# Antibody variants against the bacterial UPF0213 protein EH105704_02_02120

The target is UPF0213 protein EH105704_02_02120: MNCWFLYLIRTADNRLYTGITTDTQRRLLQHQAGKGARALRGKGELTMVFTEKIGERSLALRIEYRIKQLPKQEKERLVAGEVALTDLFADLPAPAIRND

The starting antibody Fv, numbered sequentially along each chain, is: VH: QVQLVQSGAEVKKPGSSVKVSCKASGGISDSLVIHWVRQAPGQGLEWMGEIFVDQGSADYNQRFKGRVTITADESTSTAYMELSSLRSEDTAVYYCARDLPPSPVITMAIWGQGTLVTVSS VL: DIVMTQTPLSLSVTPGQPASISCRSSQSLDVKLFGPMLHWYLQKPGQSPQLLIYEASNRFSGVPDRFSGSGSGTDFTLKISRVEAEDVGVYYCMQEPKSPHTFGQGTKLEIK

Predicted starting complex, target first:
Amino acid sequence: MNCWFLYLIRTADNRLYTGITTDTQRRLLQHQAGKGARALRGKGELTMVFTEKIGERSLALRIEYRIKQLPKQEKERLVAGEVALTDLFADLPAPAIRND
Amino acid sequence: QVQLVQSGAEVKKPGSSVKVSCKASGGISDSLVIHWVRQAPGQGLEWMGEIFVDQGSADYNQRFKGRVTITADESTSTAYMELSSLRSEDTAVYYCARDLPPSPVITMAIWGQGTLVTVSS
Amino acid sequence: DIVMTQTPLSLSVTPGQPASISCRSSQSLDVKLFGPMLHWYLQKPGQSPQLLIYEASNRFSGVPDRFSGSGSGTDFTLKISRVEAEDVGVYYCMQEPKSPHTFGQGTKLEIK
């Protein structure tokens, strides 16, 4: 079973790109070589600034879609660790680990 | 308009391989996922695997024990399913299906027309 | 693998009468963040499967409102309020949360 990760990449001009992959290092190298997402081609140095393990691809795709819709300021809070991924989905109960 | 168009029917001998294509049109997306599902005559639906076309990342139903290979050509939005070491039990209609991206994502929302593969000696 | 069990496997219905199909899964299909990931498909004679209901209760675009879905956890139901001749075919439920994705055995609907 492949395990999928959510990631955010920062471009040289300080934009954030949201994606999912099974291998974050390989995906970053693909993007850097111009062989990944069209939005990242020609954007200079790319830095992976956030990764989180999700699991099944079905769930990862749905999370990716929701994160892509966020304003940059909310994505920056996620990168900075000021909010957790679960905090961004208001209809979820707080994680038991985090509450304890 | 979102469509999936598959390659034509095939007649194959036992022991050979078949490669079926599935071309997606409409809906450019970094997140195009194509699934493969087969249906033997008079039987139900069996998921074979899927591919994230942009990344070439495939996942397989282990029931096929490494006989299935799913690949993609991102530049043409086309997925391929190759089934090797064919047996008469592999006679089936092979469908491709794709996800749609409203909010939320809708899995296997659009299906191809199916490709009949007949394995006989 | 998650086992999907449909009942009944066959229905014969007088036009205009209701029909109900049950789907039970061996594990909960409720997904954190998103709810139940159970989908219903119809395969009409000689055709590809077509999506009817996604995520247990949402009608897909173009699906008549006589089709409705309900359920959560492990128990799901598809209802047709007034069966029409065009509803003939085999109905499948399918679970999304866990690879490999699995379908029920199918329920064949025929008109009396």

All structures here are computer models, and the effects on binding are predicted by scoring them, not measured.

## Round 1: heavy-chain S57V + light-chain E96N

Heavy-chain S57V + light-chain E96N is inferior by the score to the starting design, which remains the parent.

In the parent, heavy-chain Ser57 in CDR-H2 rests against target Trp4. Light-chain Glu96 in CDR-L3 hydrogen-bonds to target Ser58 and forms a salt bridge with target Arg62. The variant cannot be placed reliably, so its contacts are unknown. Asparagine is shorter than glutamate and neutral, making loss of the salt bridge a plausible cost, but this round cannot separate the mutations.

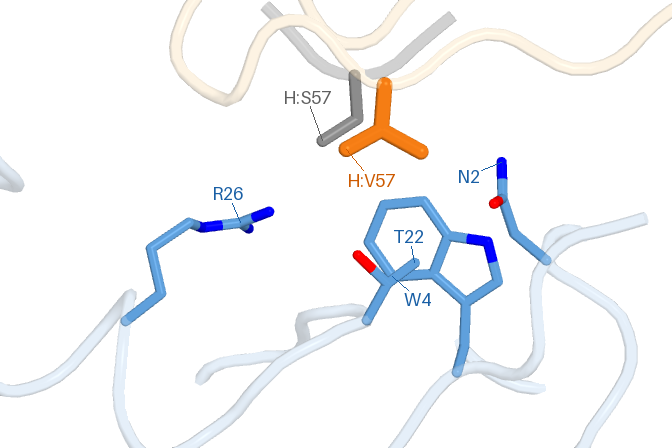
Heavy-chain S57V, with the old side chain in gray, the new one in orange, and target Asn2, Trp4, Thr22 and Arg26 in blue. In every panel, a dashed line is a polar contact in that particular model; the description keeps to bonds found in a majority of the models.

## Round 2: light-chain E55Q

Light-chain E55Q is far inferior by the score and is dropped.

Glu55, in CDR-L2, also forms a salt bridge with target Arg62. Glutamine keeps nearly the same shape and can still hydrogen-bond, but it has no charge. Although the variant yields no dependable model, so large an effect from so small a change suggests that the negative charge itself matters.

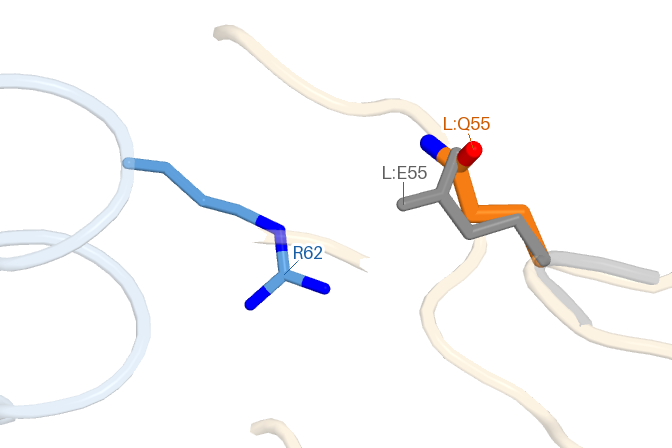
Light-chain E55Q, overlaid on the parent's pose, beside target Arg62.

## Round 3: heavy-chain V105G

With heavy-chain V105G, the score is about unchanged, and the parent stays.

Val105 in CDR-H3 lies against target Arg62 and hydrogen-bonds to it through the backbone, whereas glycine only grazes it. Meanwhile, heavy-chain Pro104 replaces Ser103 against target Tyr65, and light-chain Met37 gains contact with target Ser58. These adjustments may offset the loss, and the valine side chain appears dispensable.

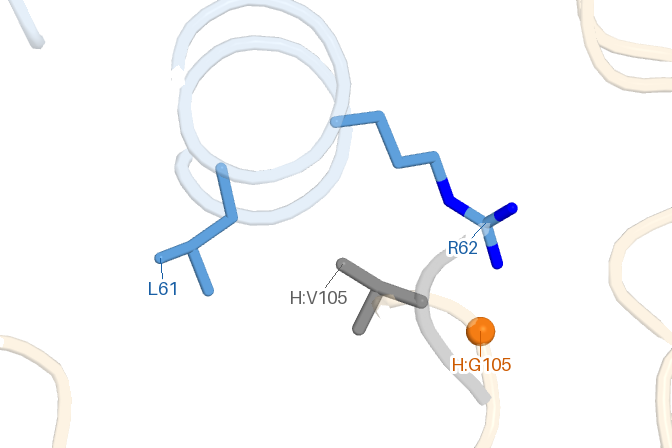
Heavy-chain V105G with target Leu61 and Arg62.

## Round 4: heavy-chain S31Y

Heavy-chain S31Y scores roughly level with the parent and is not carried forward.

Ser31 in CDR-H1 hardly reaches target Leu61 and Glu64. Tyrosine lies against Leu61, Glu64 and Lys68 on this target helix and hydrogen-bonds to Glu64 and Lys68. The richer contacts do not explain the flat result. Perhaps they only repay the cost of immobilizing a large side chain and displacing water from charged groups.

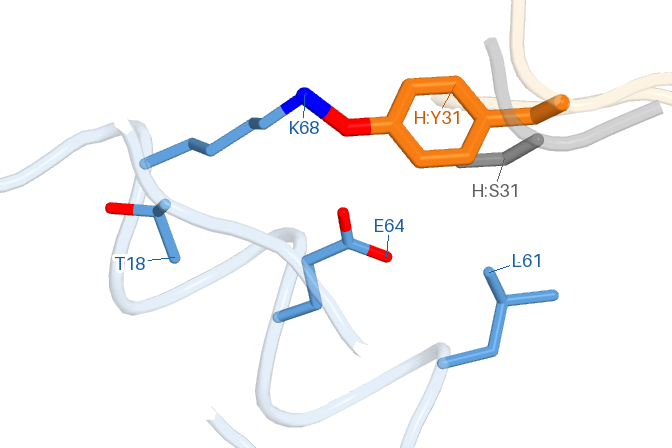
Heavy-chain S31Y with target Thr18, Leu61, Glu64 and Lys68.

## Round 5: heavy-chain V105Q + light-chain F34Q

The combination of heavy-chain V105Q + light-chain F34Q is far inferior by the score, so the parent stands.

Light-chain Phe34 in CDR-L1 sits among target Leu59, Arg62, Ile63 and Arg66, where aliphatic side chains and arginine stems offer a good surface for an aromatic ring. Polar glutamine probably suits it poorly. However, the heavy-chain mutation also replaces Val105, a partner of target Arg62, and without a trustworthy model neither change can take the blame alone.

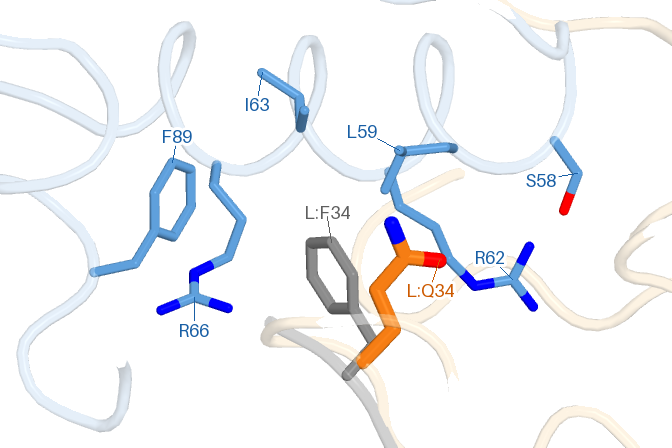
Light-chain F34Q, overlaid on the parent's pose, with target residues including Leu59, Arg62, Ile63 and Arg66.

## Round 6: heavy-chain S31N

Heavy-chain S31N is superior by the score and becomes the parent.

Where serine only brushes the helix, asparagine forms a hydrogen bond with target Glu64. Its amide reaches farther than a serine hydroxyl and is a good donor to a carboxylate. Tyrosine also bonds to Glu64 without a net gain, so the advantage probably lies in making the bond with a compact side chain.

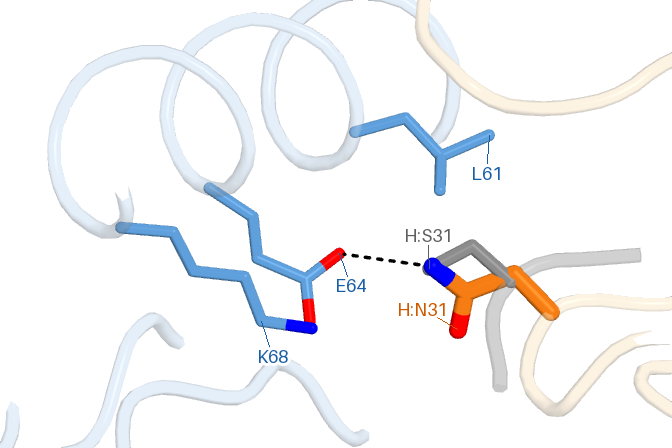
Heavy-chain S31N with target Leu61, Glu64 and Lys68.

## Round 7: light-chain F34S + K98H

Against the new parent, light-chain F34S + K98H is far inferior by the score. Neither mutation is kept.

Light-chain Phe34 covers the same patch as before and here also touches target Phe89, while light-chain Lys98 in CDR-L3 has only marginal contact with target Glu56. The variant's placement is uncertain. Exchanging a well-packed ring for a small hydroxyl group looks the likelier cause, although the histidine is not tested alone.

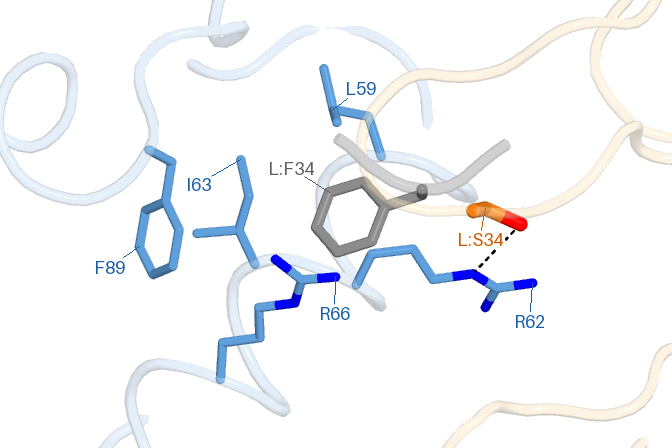
Light-chain F34S with target Leu59, Arg62, Ile63, Arg66 and Phe89.

## Round 8: heavy-chain D59L

Heavy-chain D59L proves inferior by the score, and aspartate stays.

Asp59 in CDR-H2 meets the target's N-terminus, touching Met1 and hydrogen-bonding to the backbone of Asn2. Leucine leans on Asn2, but it loses the Met1 contact and its side chain cannot hydrogen-bond. This stretch of target backbone seems to prefer a polar partner to a hydrophobic one of similar shape.

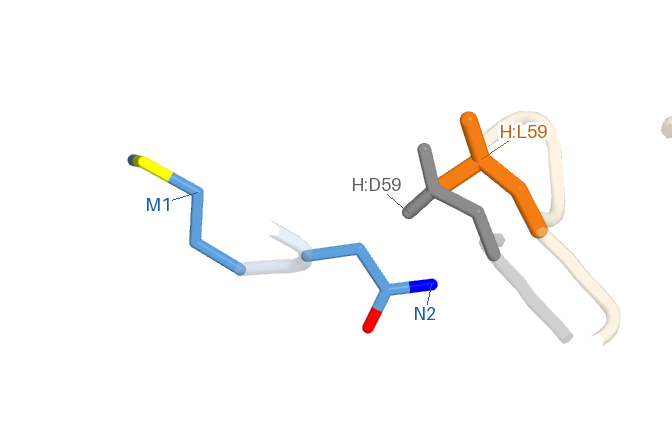
Heavy-chain D59L with target Met1 and Asn2.

## Round 9: heavy-chain S57W + light-chain S99Y

Together, heavy-chain S57W + light-chain S99Y give a design that is far inferior by the score and is set aside.

In this parent, heavy-chain Ser57 touches target Trp4 and hydrogen-bonds to target Arg26. Light-chain Ser99 in CDR-L3 touches target Met1 and makes a backbone hydrogen bond with target Glu56. Large aromatic rings could crowd either site, but no reliable complex emerges to show whether they do.

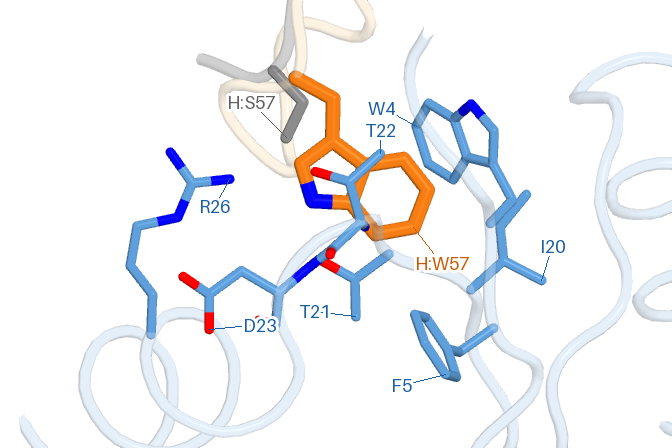
Heavy-chain S57W, overlaid on the parent's pose, with target residues including Trp4, Ile20, Thr22 and Arg26.

## Round 10: heavy-chain D59S + light-chain F34V

Heavy-chain D59S + light-chain F34V is far inferior by the score, leaving the parent in place.

The variant's binding mode is unresolved. Serine may be too short to replace heavy-chain Asp59 at the target's N-terminus, and valine, though hydrophobic, probably cannot span the patch that light-chain Phe34 covers. Every variant lacking that phenylalanine fares badly, which points to the ring's importance, although each also carries another mutation.

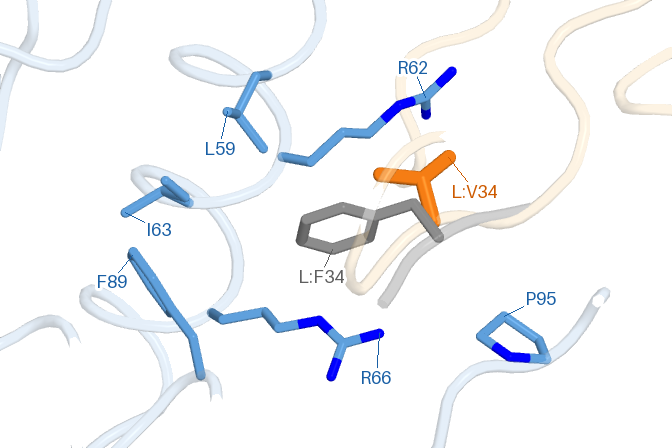
Light-chain F34V with target residues including Leu59, Arg62, Ile63, Arg66 and Phe89.

## Round 11: heavy-chain N31V

The heavy-chain N31V variant is inferior by the score, so Asn31 is retained.

Valine cannot reproduce the hydrogen bond to target Glu64 and finds no lasting contact of its own. Backbone hydrogen bonds also disappear elsewhere, between heavy-chain Ala58 and target Asn2 and between light-chain Ser99 and target Glu56. The asparagine may therefore help to steady the wider interface.

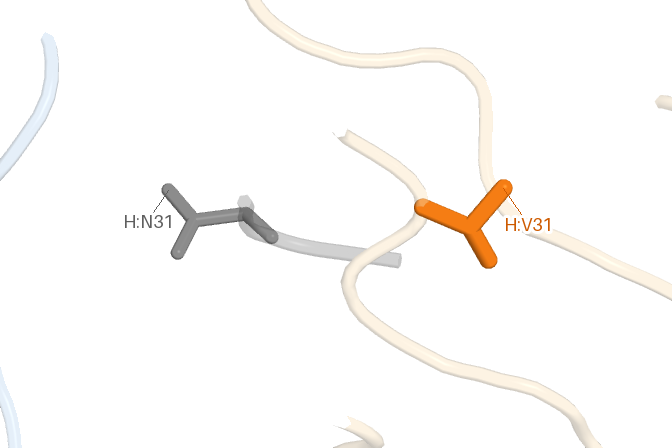
Heavy-chain N31V, with the parent overlaid on the variant's pose and no target residue near enough to draw.

## Round 12: heavy-chain S57V

On its own, heavy-chain S57V is far superior by the score. It joins Asn31 in the new parent.

Valine keeps the contact with target Trp4 and gives up serine's hydrogen bond to target Arg26, while heavy-chain Asn31 gains contact with target Leu61. A small hydrophobic side chain plausibly suits the tryptophan ring better than a hydroxyl does, though the contacts alone hardly account for the size of the gain. The result also makes light-chain E96N the likely liability in round 1, with the caution that the parents differ at heavy-chain position 31.

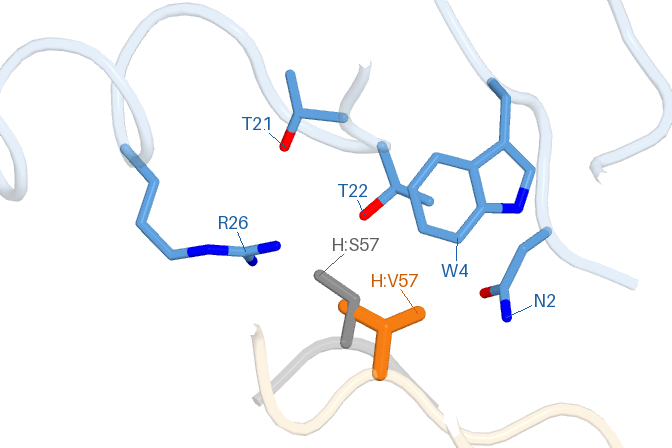
Heavy-chain S57V with target Asn2, Trp4, Thr21, Thr22 and Arg26.

## Round 13: heavy-chain I106F + light-chain L33G

Heavy-chain I106F + light-chain L33G is superior by the score, and both mutations pass into the parent.

Heavy-chain Ile106 in CDR-H3 has no consistent partner, whereas phenylalanine reaches target Leu61, Arg62 and Tyr65. Heavy-chain Ser103 loses its contact with that tyrosine. In CDR-L1, light-chain position 33 trades leucine's packing against target Phe89 for a backbone hydrogen bond from glycine to target Arg66, and neighboring Phe34 gains target Leu92. The new ring may fill unused space, and glycine may let its loop settle closer, but their contributions cannot be separated.

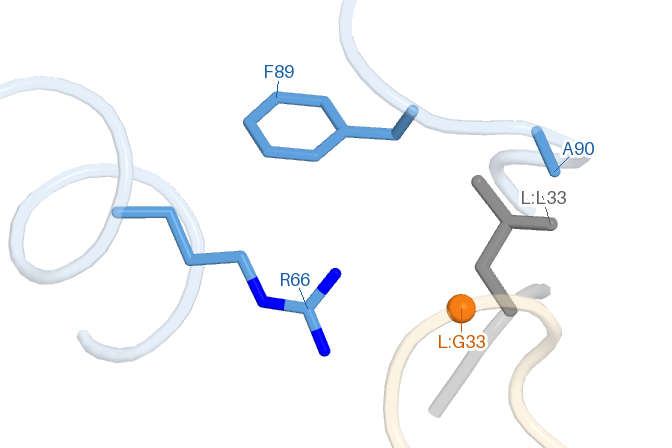
Light-chain L33G with target Arg66, Phe89 and Ala90.

## Round 14: light-chain E96D

Light-chain E96D leaves the score essentially where it is, and the parent keeps glutamate.

The shorter aspartate preserves the salt bridge to target Arg62 and a hydrogen bond to target Ser58, while losing the packing and backbone bond there. Packing is also lost between heavy-chain Glu50 and target Arg57, light-chain Phe34 and target Leu92, and light-chain Met37 and target Ser58. Read alongside round 1, this suggests that charge matters more than length at this position.

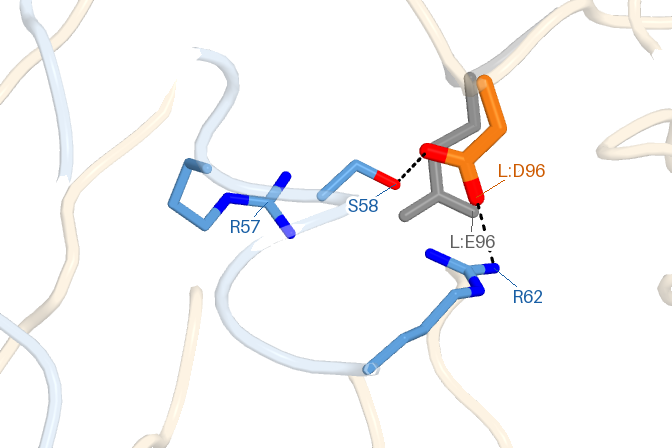
Light-chain E96D with target Arg57, Ser58 and Arg62.

## Round 15: heavy-chain F52L

Heavy-chain F52L is comparable to the parent by the score and is not adopted.

Phe52 in CDR-H2 touches target Trp4, Ile20, Arg57 and Leu61, of which leucine keeps only Trp4. Heavy-chain Gln55 also loses its contacts with target Thr21, and heavy-chain Glu50 its packing against target Arg57. The contacts do not explain why these losses cost so little, though hydrophobic cover for Trp4 may be this position's main contribution.

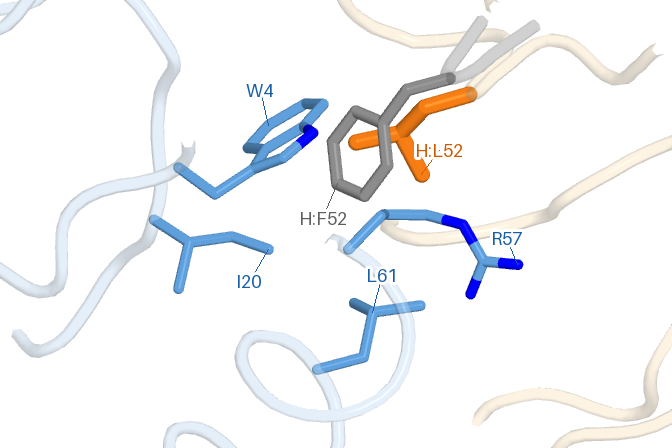
Heavy-chain F52L with target Trp4, Ile20, Arg57 and Leu61.

## The best design and what the predictions favor

The best design overall comes from round 13. It carries heavy-chain S31N + S57V + I106F and light-chain L33G, and by the score it is far superior to the start.

Its sequence is: VH: QVQLVQSGAEVKKPGSSVKVSCKASGGISDNLVIHWVRQAPGQGLEWMGEIFVDQGVADYNQRFKGRVTITADESTSTAYMELSSLRSEDTAVYYCARDLPPSPVFTMAIWGQGTLVTVSS VL: DIVMTQTPLSLSVTPGQPASISCRSSQSLDVKGFGPMLHWYLQKPGQSPQLLIYEASNRFSGVPDRFSGSGSGTDFTLKISRVEAEDVGVYYCMQEPKSPHTFGQGTKLEIK

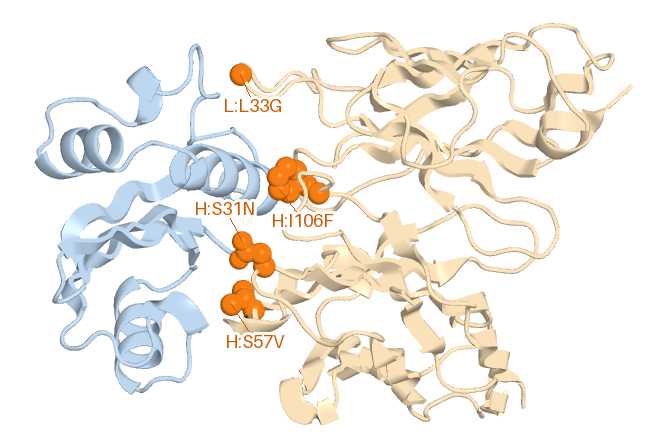
The whole final complex, with the target in pale blue, the binder in pale orange, and side chains that differ from the start as orange spheres.

The modelled interface centers on the target helix around Arg62. The predictions favor acidic partners for that arginine: glutamate at light-chain 55, and either glutamate or aspartate at light-chain 96. They also appear to favor aromatic rings beside it, with light-chain Phe34 over target Leu59 and Ile63 and heavy-chain Phe106 against target Leu61 and Tyr65. The evidence for both rings comes from paired mutations, and Phe106 is tested only with light-chain Gly33.

Elsewhere, the predictions favor a compact hydrogen-bond donor at heavy-chain 31 for target Glu64, a small hydrophobic side chain at heavy-chain 57 for target Trp4, and aspartate at heavy-chain 59 for the target's N-terminus. Heavy-chain 52 accepts phenylalanine or leucine, and heavy-chain 105 valine or glycine.

They disfavor neutralizing the acids at target Arg62 and putting aliphatic side chains at heavy-chain 31 or 59. Less certainly, they disfavor removing the light-chain Phe34 ring, or placing bulky aromatics at heavy-chain 57 and light-chain 99 together.